Mutating a nanobody against a mycobacterial peptidase M41 domain-containing protein

The binder, a nanobody, covers a surface of helices and adjoining loops on a peptidase M41 domain-containing protein from Mycobacteriaceae. Nonpolar side chains lie there among charged ones. All structures and outcomes here are model predictions, not experimental results.

Target sequence: MVNRHKQVDNITAEDLAVAFHEAGHAVAAVLFGGRVRKAVLGDDPRVDCDVMLERHCAAITYSGPWAEARLVHGRRPGPRELHRVLAGTSDDEALCAAGGPAAAVGVVALLERCWPAVERVAVELLVSGQVGHAEICTALGLSDEGGPGSFELACIRSGLRGVS

Starting binder: QVQLQESGGGLVQPGGSLRLSCAASGFTFRTFPMYWVRQAPEKGLEWVSTIMSSGGSTYYKDSVKGRFTVSRDNAKNTLYLQMNSLKPEDAAQYYCAKPIVDDEDTYKYSLSRGQGTQVTVSS

Numbering is sequential along each chain, not by an antibody scheme. At the start, the binder's CDR1 loop lies near target L16, L71 and G74, CDR2 near F20, E119 and V123, and CDR3 near A13, E68 and R84. The framework meets the target's V8–I11 loop. Each round mutates the best design so far, called the template, and is compared with it.

1. Q: Can you say whether F32→L in CDR1 raises predicted binding? A: It doesn't; it lowers it. F32 rests against target H73 and G74, whereas leucine reaches only G74, so the ring probably covers this spot better. Elsewhere, binder Y59 and K61 lose hydrogen bonds to the target backbone, while Y35 gains one. The template stays.

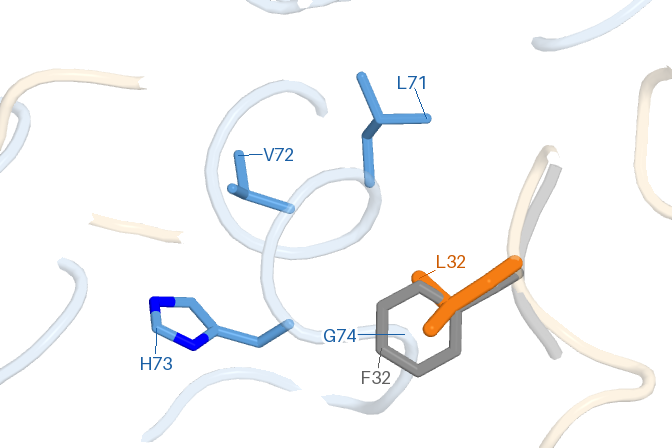
F32→L near target L71, V72, H73 and G74, with the old side chain gray, the new one orange and target residues blue. Each close-up shows one of several predicted models, with close polar atoms joined by dashes; a bond that most other predictions lack is treated as absent in the text.

2. Q: How should a variant with Y35→K in CDR1 and S53→R in CDR2 rank against the template? A: Far below it in predicted binding. Y35 lies against target I11 and L16, and S53 hydrogen-bonds to target E119. The variant cannot be placed reliably, and neither mutation can be blamed alone. Both are dropped.

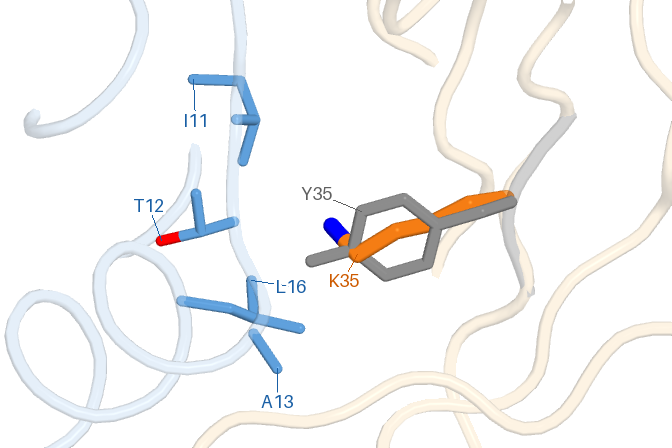
Y35→K near target I11, T12, A13 and L16, with the variant laid onto the template's pose.

3. Q: Does S53→Y reduce predicted binding? A: Yes, sharply. Serine makes two hydrogen bonds to target E119, one through its backbone. The variant's position is uncertain, but a bulky ring may not fit where that small side chain does. S53 stays.

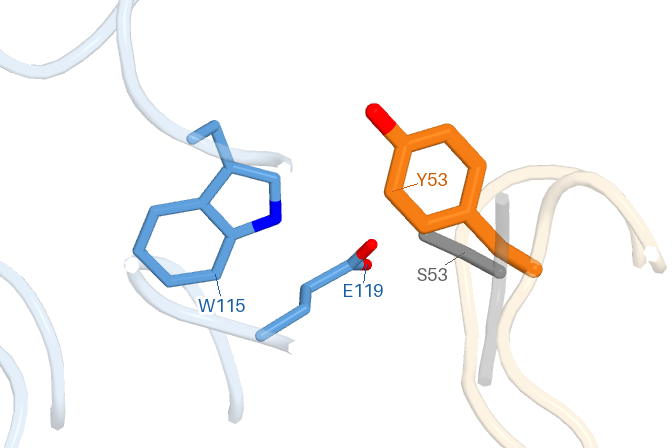
S53→Y beside target W115 and E119.

4. Q: Would you tell me whether the F32→I variant is expected to bind more tightly or more loosely than the template? A: More loosely. No dependable structure shows what becomes of the contacts with target H73 and G74. Two aliphatic replacements have now fallen short, which suggests a preference for the flat ring. F32 remains.

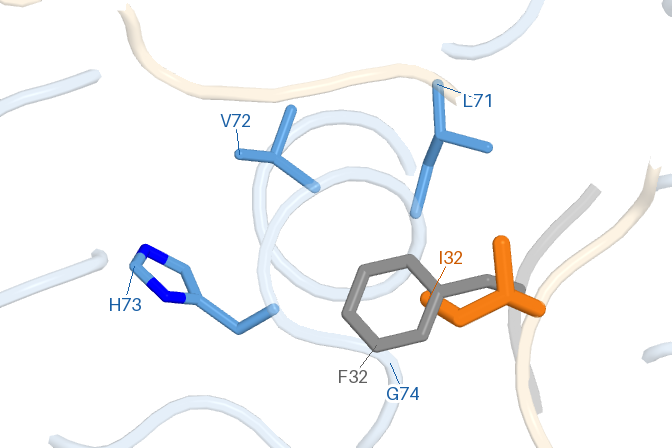
F32→I beside target L71, V72, H73 and G74.

5. Q: Weaker or stronger: the binder with Y109→R in CDR3? A: Much weaker, as modelled. Tyrosine sits among target A13, E14, A17, E68 and V72, hydrogen-bonding to both glutamates. Arginine might seem suited to those acids, but it yields no trustworthy pose, perhaps because the ring's packing matters more than charge. Y109 is retained.

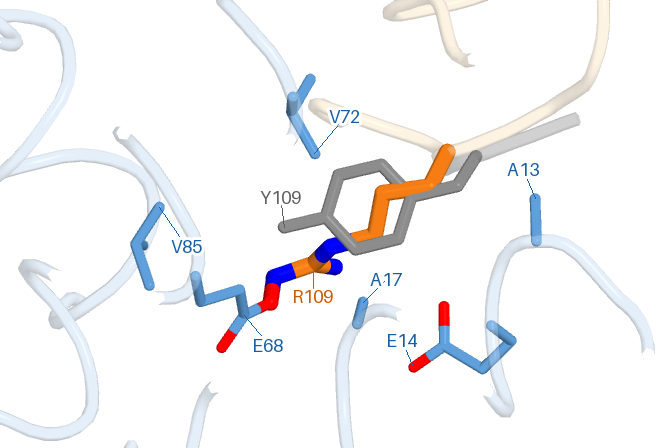
Y109→R among target A13, E14, A17, E68, V72 and V85.

6. Q: Can you say whether S54→N in CDR2, together with L111→D in CDR3, raises predicted binding? A: It does, and both enter the template. S54 hydrogen-bonds to target E119, while asparagine only grazes P116 and E119. L111 brushes target A13, while aspartate has no lasting contact. Binder P33 also loses target L16, and binder E104 loses its salt bridge to R84. These contacts don't explain the gain, and neither mutation can be credited alone.

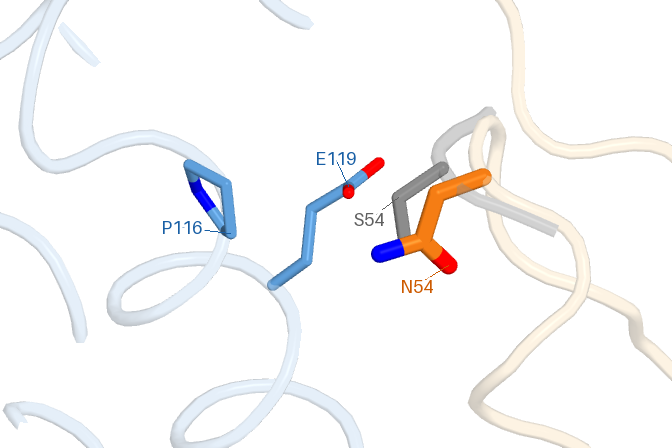
S54→N beside target P116 and E119.

7. Q: Where should P33→M in CDR1 rank against the template? A: Above it in computed binding, so it is carried forward. Proline touches target L71; methionine instead reaches F20, E119 and V123. Its flexible, nonpolar chain seems to suit that largely hydrophobic patch. Binder M52 moves from F20 and V123 to P116 and R120, and binder P99 picks up L71.

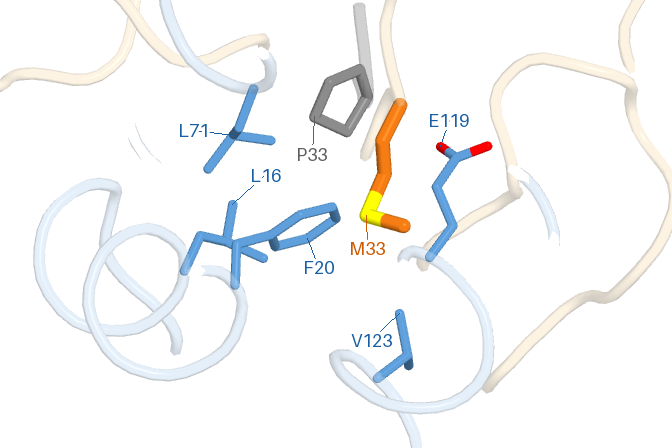
P33→M among target L16, F20, L71, E119 and V123.

8. Q: Does I100→P in CDR3 reduce predicted binding? A: Yes, greatly. Isoleucine only skims target V72, so lost contact explains little, and the variant has no reliable placement. Proline may force the loop into an unsuitable shape. I100 stays.

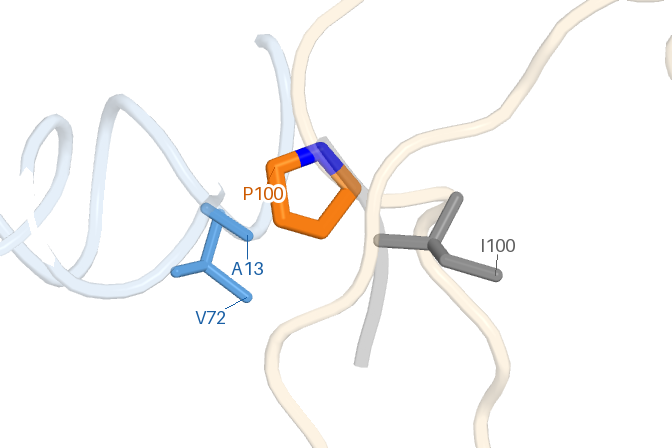
I100→P near target A13 and V72.

9. Q: Could you tell me whether M52→N in CDR2 makes predicted binding tighter or looser? A: Far looser. Methionine lies along target P116, E119 and R120, while asparagine keeps no consistent contact. The binder shifts, and its V101 leaves target V72. A short polar side chain probably cannot replace methionine's packing. The template is unchanged.

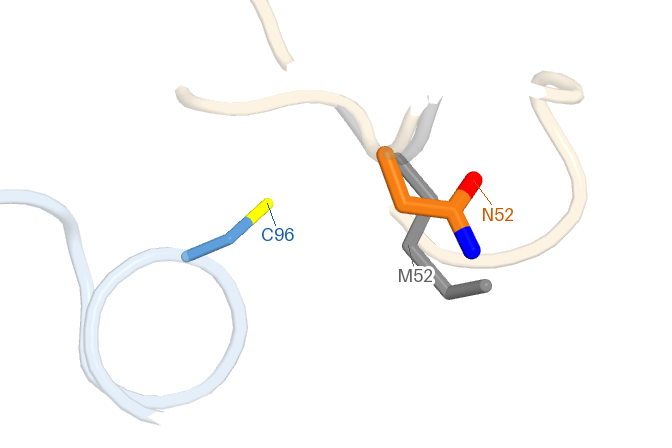
M52→N with target C96 drawn and the old binder laid onto the new pose.

10. Q: Weaker or stronger: the binder with M52→F? A: Far weaker, by prediction. Phenylalanine leaves target P116 and R120 and occupies F20, E119 and V123, while binder M33 turns from those three to L16 and L71. The ring appears to compete with M33 for one patch. It is not kept.

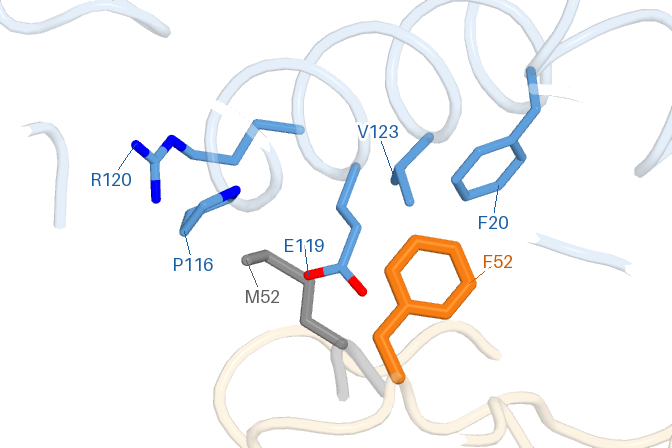
M52→F among target F20, P116, E119, R120 and V123.

11. Q: Can you say whether P99→I in CDR3 raises predicted binding? A: It does, and it joins the template. Proline touches only target L71, while isoleucine adds A13 and L16, plausibly filling this nonpolar site better. Nearby, binder V101 and D105 gain contact with target R84, although binder Y107 loses its hydrogen bond to H73.

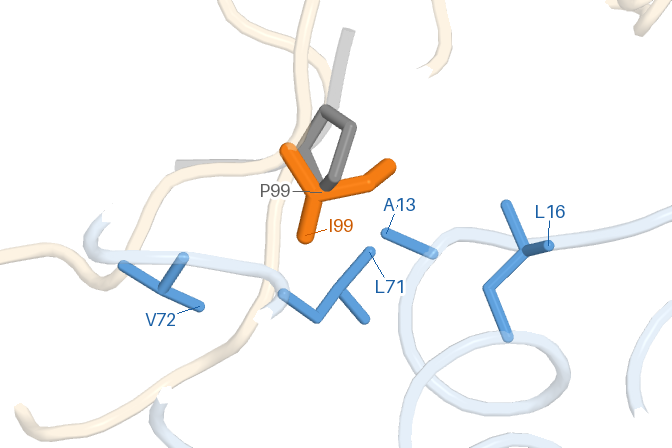
P99→I among target A13, L16, L71 and V72.

12. Q: How should a variant with M33→P and N54→T rank against the template? A: Far below it in modelled binding. M33 covers target F20, E119 and V123, while N54 lightly touches P116 and S164. The new contacts are uncertain. Losing methionine's packing would fit round 7, but the two effects are not separated here. Neither mutation is adopted.

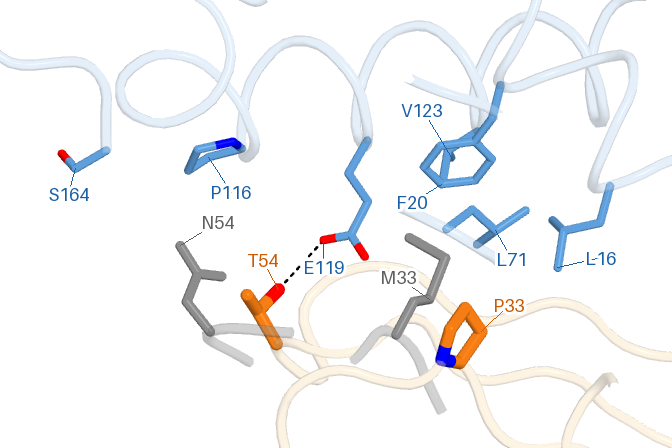
M33→P and N54→T with target L16, F20, L71, P116, E119, V123 and S164.

13. Q: Does M52→L reduce binding? A: No, predicted binding roughly holds. Leucine keeps target E119 and R120 but loses P116, and binder S57 gains a hydrogen bond to R120. Given rounds 9 and 10, this position seems to favor a nonpolar chain without a ring. The template keeps M52.

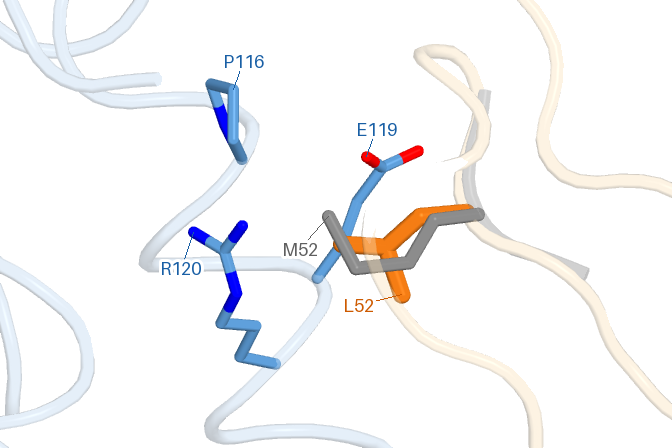
M52→L beside target P116, E119 and R120.

14. Q: Would you tell me whether the Y35→R variant is expected to bind more tightly or more loosely? A: Much more loosely. Tyrosine leans on target L16, and the arginine variant cannot be positioned with confidence. A charge probably sits poorly against this nonpolar residue, which would also fit round 2. Y35 remains.

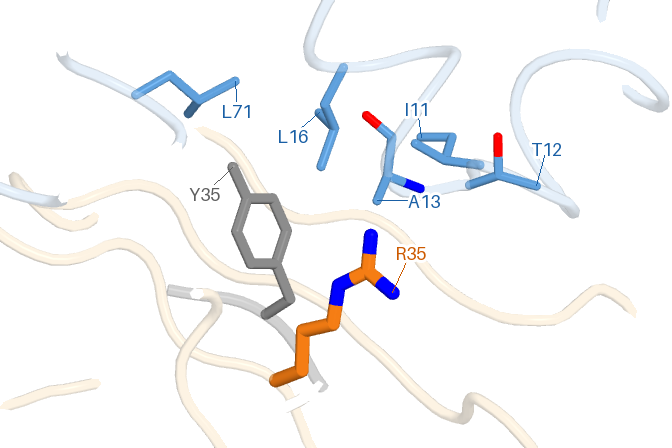
Y35→R near target I11, T12, A13, L16 and L71.

15. Q: Weaker or stronger: the binder with M33→Y? A: Much weaker, as computed. Methionine fits against target F20, E119 and V123, while tyrosine's contacts are unresolved. Its rigid ring may be too broad for that space. M33 stays.

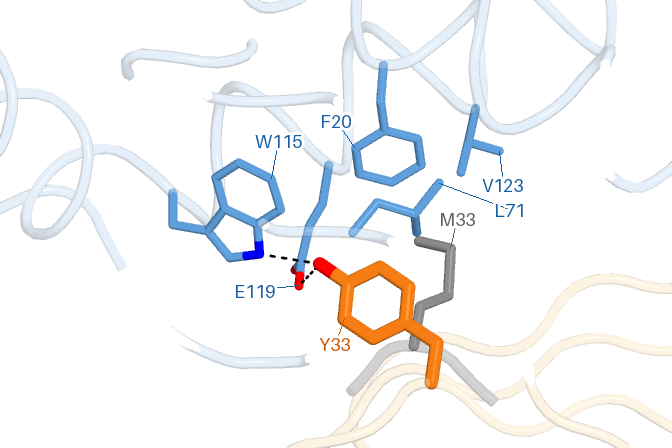
M33→Y among target F20, L71, W115, E119 and V123.

16. Q: Can you say whether S53→D raises predicted binding? A: It doesn't; it lowers it steeply. Serine's hydrogen bonds to target E119 give way to two neighboring negative charges, which likely repel. Binder M33 also loses target V123. S53 is retained.

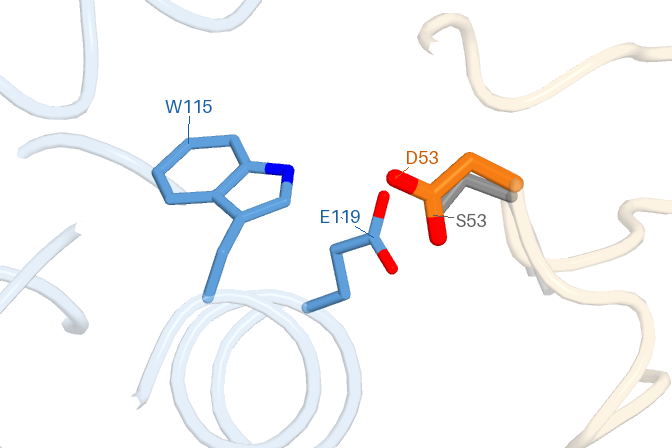
S53→D beside target W115 and E119.

The best design carries P33→M, S54→N, P99→I and L111→D. Its predicted binding is far better than the starting binder's, and its interface is modelled with confidence.

Final binder: QVQLQESGGGLVQPGGSLRLSCAASGFTFRTFMMYWVRQAPEKGLEWVSTIMSNGGSTYYKDSVKGRFTVSRDNAKNTLYLQMNSLKPEDAAQYYCAKIIVDDEDTYKYSDSRGQGTQVTVSS

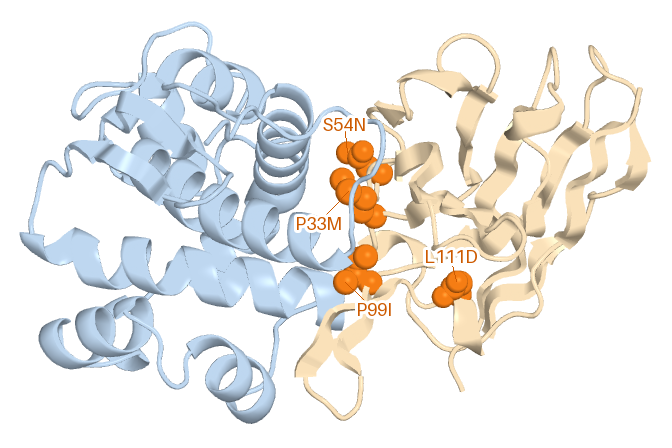
The whole final complex, with the target pale blue, the binder pale orange and the side chains that differ from the start as orange spheres.

Against this target, the predictions favor well-fitted nonpolar side chains at three binder positions: methionine at 33 against target F20 and V123, isoleucine at 99 against A13, L16 and L71, and methionine or leucine at 52 along E119 and R120. At 53 they favor a small hydrogen-bonding partner for E119, namely serine.

They also favor keeping the binder's aromatic residues: F32 on target H73 and G74, Y35 on L16, and Y109, which ends up on T12, A13 and L16. In the final model, binder Y107 holds Y109's original site and hydrogen-bonds to target E68 and R84, though no round tests it.

The changes to avoid, by these predictions, are positive charge at 35 or 109, an acid or a bulky side chain at 53, aromatic rings at 33 or 52, a short polar residue at 52, aliphatic replacements at 32, and proline at 100.